# An antibody interface with IscX

The target is the Fe-S assembly protein IscX from Chloroflexota: MVYTYRERLSGKLTLLSEHEPELYWDSTYAIVVSLMEHHPSRRPTDVGLAELAALIEALPGFQDDPAQATEQFLLDILTVWYEEAT

The starting Fv, with heavy (HC) and light (LC) chains each numbered sequentially: VH: EVQLVESGGGLVQPGGSLRLSCAASGYIYDDSFIHWVRQAPGKGLEWVGYNIFGKDHSNYNEKFKGRFTISSDKSKNTAYLQMNSLRAEDTAVYYCSRSEGDIGLAYWGQGTLVTVSS VL: DIQMTQSPSSLSASVGDRVTITCRASQAISIYLAWYQQKPGKAPKLLIYSASSLHTGVPSRFSGSGSGTDFTLTISSLQPEDFATYYCQEDGKLRATFGQGTKVEIK

The two are predicted to dock like this:
Amino acid sequence: MVYTYRERLSGKLTLLSEHEPELYWDSTYAIVVSLMEHHPSRRPTDVGLAELAALIEALPGFQDDPAQATEQFLLDILTVWYEEAT
Amino acid sequence: EVQLVESGGGLVQPGGSLRLSCAASGYIYDDSFIHWVRQAPGKGLEWVGYNIFGKDHSNYNEKFKGRFTISSDKSKNTAYLQMNSLRAEDTAVYYCSRSEGDIGLAYWGQGTLVTVSS
Amino acid sequence: DIQMTQSPSSLSASVGDRVTITCRASQAISIYLAWYQQKPGKAPKLLIYSASSLHTGVPSRFSGSGSGTDFTLTISSLQPEDFATYYCQEDGKLRATFGQGTKVEIK
Repeated sequence: MVYTYRERLSGKLTLLSEHEPELYWDSTYAIVVSLMEHHPSRRPTDVGLAELAALIEALPGFQDDPAQATEQFLLDILTVWYEEAT
Repeated sequence: EVQLVESGGGLVQPGGSLRLSCAASGYIYDDSFIHWVRQAPGKGLEWVGYNIFGKDHSNYNEKFKGRFTISSDKSKNTAYLQMNSLRAEDTAVYYCSRSEGDIGLAYWGQGTLVTVSS
Repeated sequence: DIQMTQSPSSLSASVGDRVTITCRASQAISIYLAWYQQKPGKAPKLLIYSASSLHTGVPSRFSGSGSGTDFTLTISSLQPEDFATYYCQEDGKLRATFGQGTKVEIK
């Protein structure tokens, strides 16, 4: 739940990031959640690495450098995505 | 089985505009990557760009930026290539193609001919 | 941008010959390379993906090898239906950059 921690800390929640999370290549779990939300018809077993990089770059709030995508970042994301989709 | 069919080709004068369509006989899966590839008569294949189907996200060969726009309309199950400021060297057969995972461009239409001539 | 350079641009061969076509990328592309066959008046047909994986329905006389910048398509025993133009294509970032093609003609 995006609001829980912020709600408890401030009591006067400012909704700065709930609508557009800031995503970087190492934001593995947040990327997976966003992929499942925005691409519900795609499965981790049918997405190539180049397709995955392009899907992530197109996500709302993606702010990392596309050139900094590594195979390891993408494989980590696929692994978490597979676990969350099963 | 998905079959892709390009349409909208024809004769156009230099400086003119033309919109090509790529329709599927089955549905195009959400978030598929739809590419446009062209081939001038007697020449090789040249990648134009892609659109993530149903999303406002496209990527282009730098050669065509500013003149060509790739888009899609999910409600019509159709991808589009809008070509503006056409030149004689844009004369080519234009193909649409769908990539498939790590396999690359496995699905191709038959192509539509665009002729730019005065 | 990545450039793909094929060699040779054309070759003549006889049925039964072993044919080798090379493709060089201007930057390392790991194994993200595909090979296509195109006959006149037809759309390209995918032969090989991921440098060496044979696409469904493609005869086993076709094979691919390489990684990094240097890649090879081999036809072990050329058949009459193999006279065509062959293209390599880089797709590591879905930019689908093609080589200039290699025309294989009957000798």

All structures and binding effects here were computed, and none has been tested experimentally.

## CDR-H3 and its neighbors

Once HC H57V, E100Y and G101N and LC G92F were in the starting sequence, our first template, predicted affinity was lower. HC H57 had rested against target A58, and the HC G101 backbone had hydrogen-bonded to target E51, while the other two positions only grazed the target. The mutant could not be placed reliably, so no single mutation could be blamed.

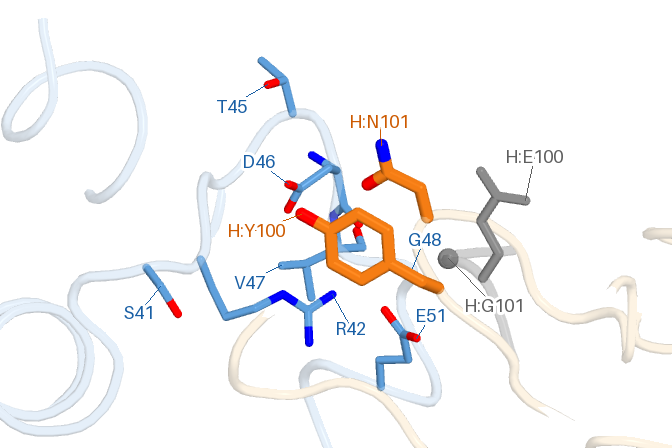
HC G101N and E100Y overlaid near target G48 and E51, with old side chains gray, new ones orange and target residues blue. Only one of the repeated predictions is pictured each time, with dashes for its possible hydrogen bonds; the discussion ignores those that don't recur across predictions.

The combination of HC F33Y and I52N with LC D91T and L94M was predicted to destabilize the complex. HC F33 had covered target E51, A54 and L55, HC I52 had met L55, and LC L94 had lain against A50 and E51. Adding polar groups beside the target's leucine may have been costly, but the new pose was too uncertain to tell.

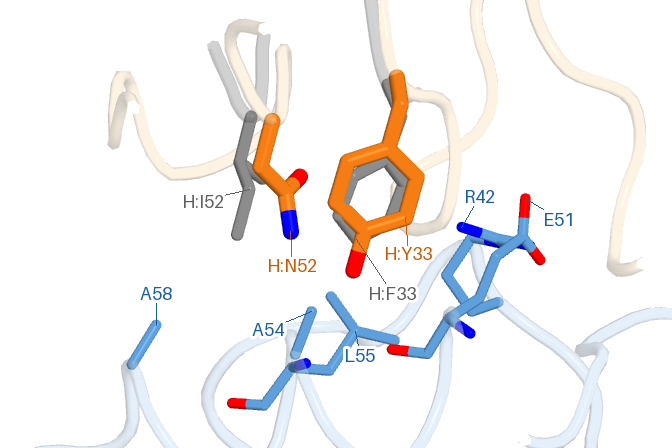
HC F33Y and I52N overlaid near target E51, A54 and L55.

Our calculations indicated that HC D102G was roughly neutral toward complex formation, and the template stayed. The aspartate had packed against target G48 and hydrogen-bonded to the L49 backbone, whereas glycine only brushed G48 and E51. A side chain can look well engaged yet add little, perhaps because its hydrogen bond merely replaces one with water.

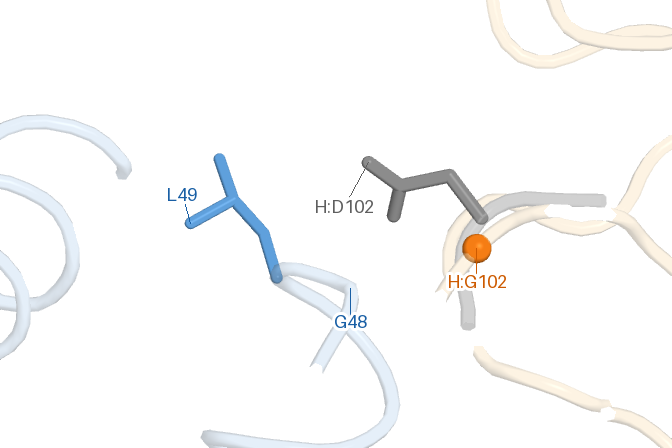
HC D102G beside target G48 and L49.

With HC G101T in place, affinity was expected to fall. The glycine backbone had bonded to target E51, and no dependable pose emerged with threonine. Glycine fits tight spaces and adopts backbone angles that other residues resist, so this CDR-H3 position may need either property. The earlier design containing asparagine here was consistent with that reading.

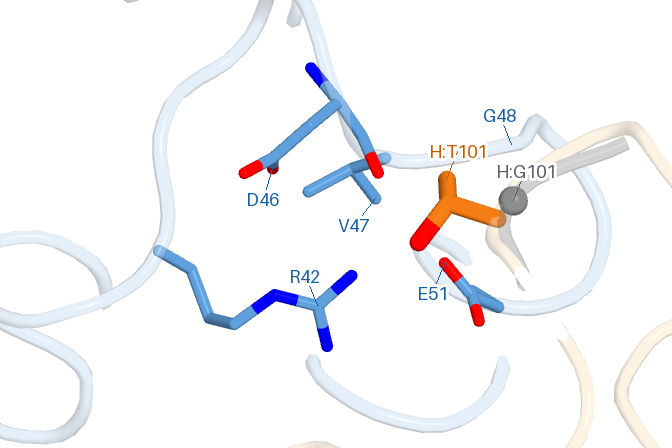
HC G101T overlaid near target D46, G48 and E51.

Pairing HC E100D with D102Y destabilized the modeled complex. HC E100 had only skimmed target E51, while D102 had sat against G48 and L49, and the replacements' contacts remained uncertain. Since removing the D102 side chain was tolerated, tyrosine's bulk or the shorter acid at position 100 seemed likelier causes than the lost bond.

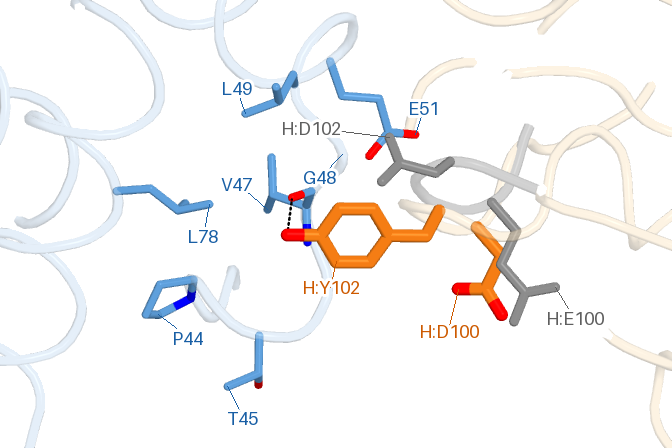
HC D102Y and E100D near target G48, L49 and E51.

## CDR-H1, CDR-H2 and the light-chain rim

The calculations suggested that LC Y32F with G92S left complex formation about as favorable, so the template was retained. LC Y32 had lightly touched target L49 and E71, and phenylalanine kept only the touch on L49. Serine, like glycine, just reached target A50. Both positions appeared peripheral in this pose.

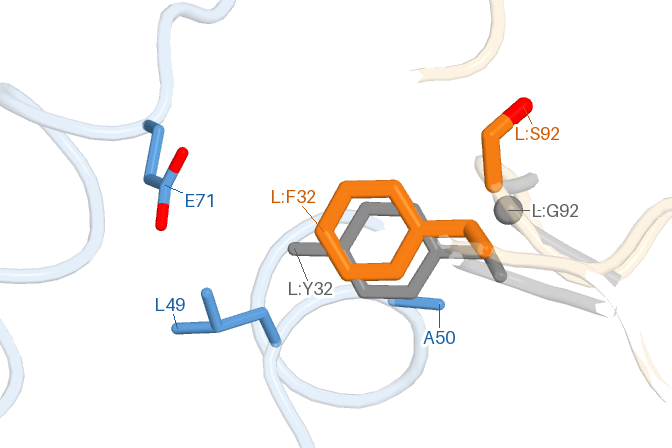
LC Y32F and G92S beside target L49, A50 and E71.

Once HC D31Y, F33K and D102S and LC L94H were introduced, predicted affinity dropped. HC D31, in CDR-H1, had nestled against target H39 and R42, hydrogen-bonding to both, in R42's case through backbone. An acid suits such a basic patch. This design removed it while also putting polar residues at the packing positions HC 33 and LC 94, and no clear pose separated these effects.

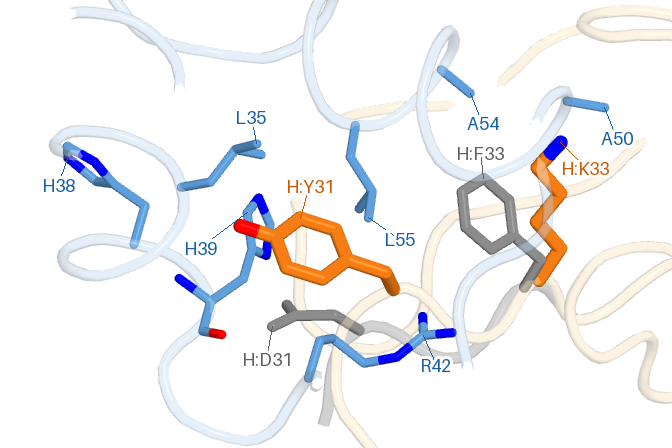
HC D31Y and F33K overlaid near target H39, R42 and L55.

The predicted outcome of HC I52V was a less stable complex, with no well-defined binding mode. This CDR-H2 isoleucine had packed against target L55. Valine is similarly hydrophobic but one carbon shorter, which suggested that reach mattered. The asparagine tried earlier would also have offered less nonpolar surface.

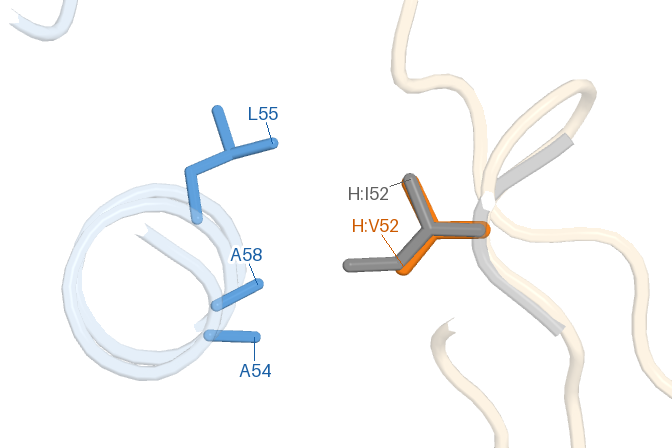
HC I52V overlaid near target A54, L55 and A58.

Our modeling indicated that HC F33Q disfavored complex formation. The ring had spanned target E51, A54 and L55 along one helix, and the glutamine design could not be positioned with confidence. A flexible amide is probably a poor cover for this partly nonpolar surface. Tyrosine and lysine had also added polarity here, though alongside other mutations.

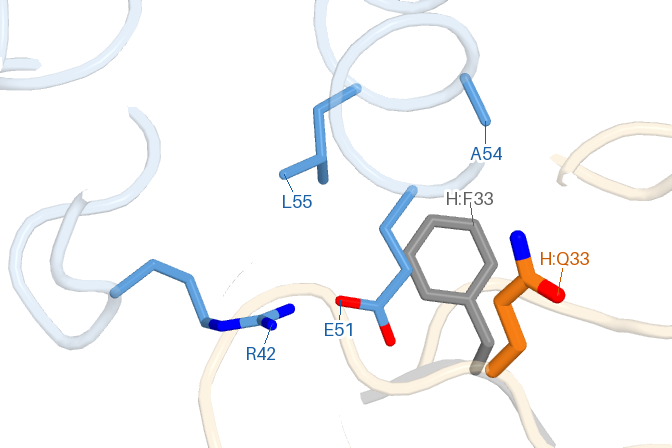
HC F33Q overlaid near target E51, A54 and L55.

With HC K55Q and LC K93Y installed, computed affinity was lower. HC K55 had hydrogen-bonded to the target H38 backbone, and LC K93 had lain just within reach of target A50 and A67. Removing both positive charges might have hurt against this acidic protein, but the uncertain pose left that unresolved.

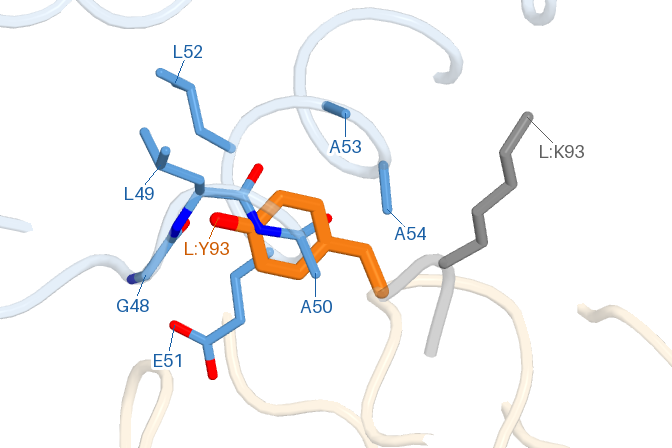
LC K93Y overlaid near target L49, A50 and A53.

## CDR-L3 and the target helix around A54

LC L94Y was predicted to destabilize the complex. Leucine, in CDR-L3, had pressed against target A50 and E51, and no trustworthy arrangement appeared with tyrosine. Alanines let a partner approach a helix closely, so a large, rigid ring may have lacked room.

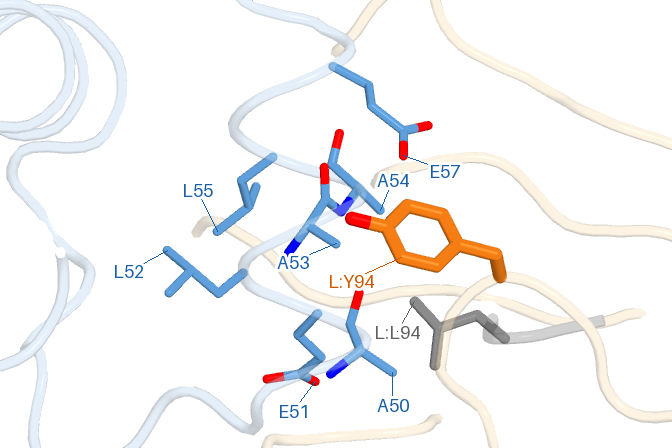
LC L94Y overlaid near target A50, E51 and A54.

By our calculations, HC Y50H disfavored complex formation, leaving the pose ambiguous. This CDR-H2 tyrosine had made only glancing contact with target A54, which did not explain the loss. Its ring may have supported neighboring binder residues.

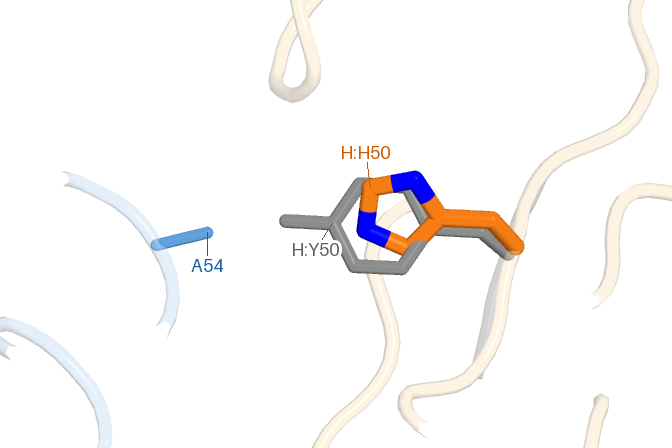
HC Y50H overlaid near target A54.

Once HC S99A and LC G92P were present, expected affinity declined and the placement became unreliable. The original residues had only grazed target E51 and A50, respectively. Proline could have distorted CDR-L3, or the serine hydroxyl could have mattered, but the contacts settled neither possibility.

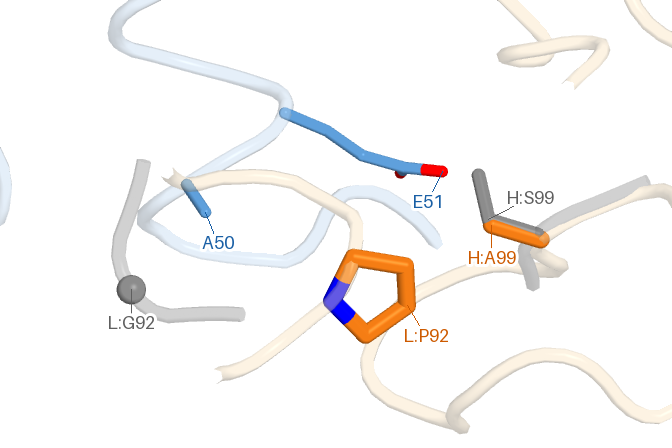
HC S99A and LC G92P overlaid near target A50 and E51.

Together, LC D91T and G92L stabilized the modeled complex, and this design became the template. Both positions touched target A50 only faintly before and after, so contacts did not account for the gain. Removing an acid near an acidic target, or restricting a flexible loop, might have helped. LC D91T had also appeared in a lower-ranked design, showing how little a group's result says about one member.

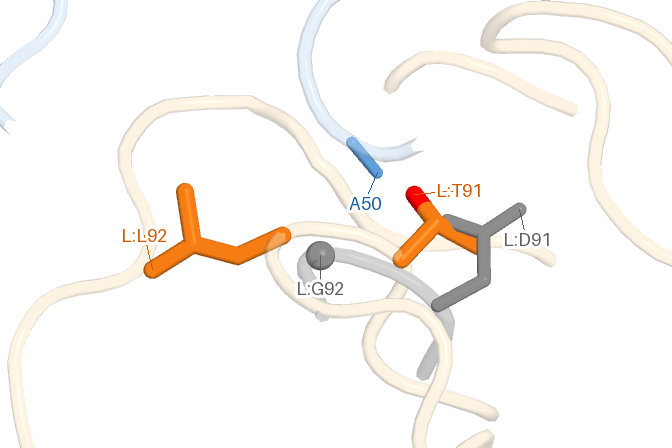
LC G92L and D91T beside target A50.

Our calculations indicated that LC L94S strongly favored complex formation, and it was carried into the template. Leucine had leaned on target A50 and E51, whereas serine sat farther along the helix, against A53 and A54, and hydrogen-bonded to E57.

The effect spread: LC S30 gained a hydrogen bond to target E71, LC Y32 packed against E71, and LC L92 met target L49. The small side chain probably let the light chain settle closer. That would fit the poorer designs carrying tyrosine, methionine or histidine here, although only tyrosine was tried alone.

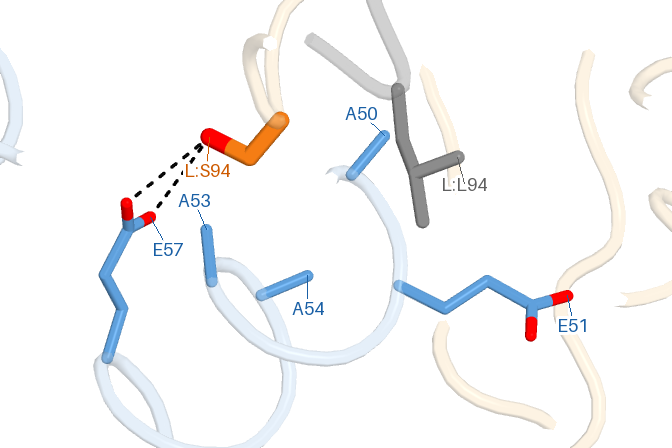
LC L94S near target A50, E51, A53, A54 and E57.

## Both chains around target E51

With HC S32Y, F33V and H57Y and LC A96V added, predicted affinity rose, giving a new template. HC V33 gave up the ring's contacts with target A54 and L55, but packed against E51 and bonded to it through its backbone. HC Y57 lay on target E57 and A58, as histidine had in the preceding template. HC Y32 only brushed target R42 and E51, and LC V96 made no lasting contact.

Meanwhile, HC S99 and G101 lost their bonds to target E51, and HC Y29 left R42. No mutation could be credited alone, but position 33 evidently could do without a ring in this setting. Valine, unlike glutamine, kept it nonpolar.

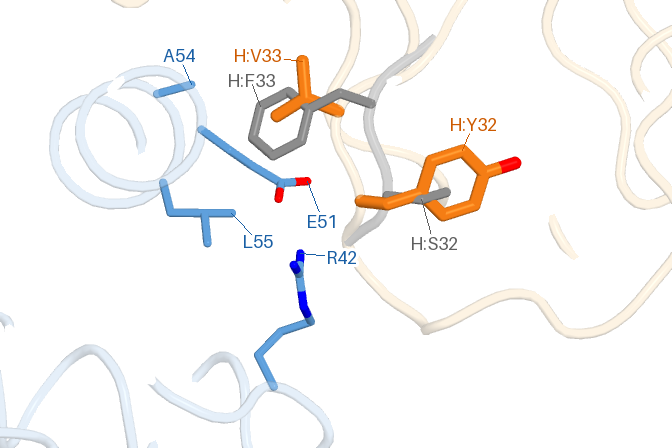
HC F33V and S32Y near target R42, E51, A54 and L55.

The predicted outcome of HC Y32T and V33F with LC K93R and S94L was a far less stable complex, so the template stood. HC F33 regained target A54 and L55, HC G101 again bonded to E51, and HC T32 just touched R42.

The light chain, however, lost ground. LC L94 returned to target A50 and E51 without serine's bond to E57. LC K93 had bonded to the backbones of target A67 and A69, but arginine kept only A67. LC S30 lost target E71, and LC L92 lost L49 and E71. Given the earlier single mutation, restoring leucine at 94 was the leading suspect.

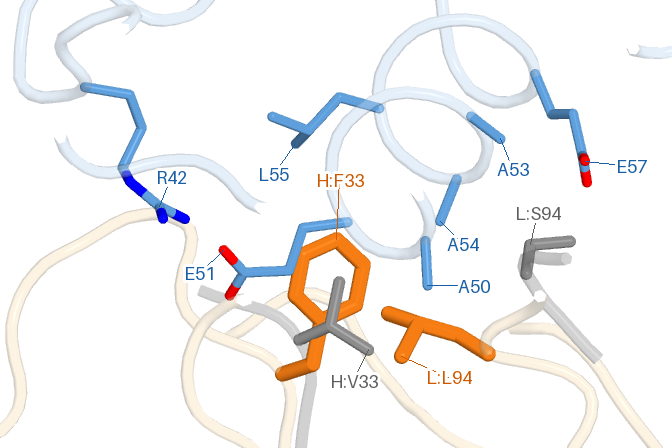
LC S94L and HC V33F near target A50, E51, A54 and E57.

## The interface as a whole

The best design carried HC S32Y, F33V and H57Y with LC D91T, G92L, L94S and A96V. It had a confidently modeled interface and was predicted to bind far better than the start.

Its sequence: VH: EVQLVESGGGLVQPGGSLRLSCAASGYIYDDYVIHWVRQAPGKGLEWVGYNIFGKDYSNYNEKFKGRFTISSDKSKNTAYLQMNSLRAEDTAVYYCSRSEGDIGLAYWGQGTLVTVSS VL: DIQMTQSPSSLSASVGDRVTITCRASQAISIYLAWYQQKPGKAPKLLIYSASSLHTGVPSRFSGSGSGTDFTLTISSLQPEDFATYYCQETLKSRVTFGQGTKVEIK

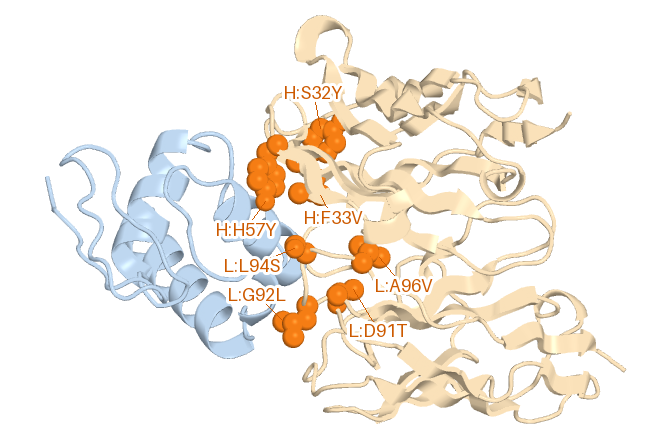
The final complex, with the target pale blue, the binder pale orange and side chains that differ from the start as orange spheres.

Against IscX, the predictions most clearly favored a small hydrogen-bonding residue at LC 94, facing target A53, A54 and E57. Around it, they favored hydroxyls at LC 30 and 32 for target E71, leucine at LC 92 against L49 and E71, and lysine at LC 93 for the A67 and A69 backbone, though none was tested alone.

On the heavy chain, the favored arrangement had a nonpolar residue at 33 beside target E51, isoleucine at 52 against L55, and tyrosines at 50 and 57 over A54 and over E57 and A58. It also kept aspartate at 31 for target H39 and R42, and glycine at 101, which ended up bonded backbone to backbone with target G48.

The predictions argued against bulk at LC 94, a polar replacement at HC 33, shortening HC I52, and substituting HC Y50 or G101.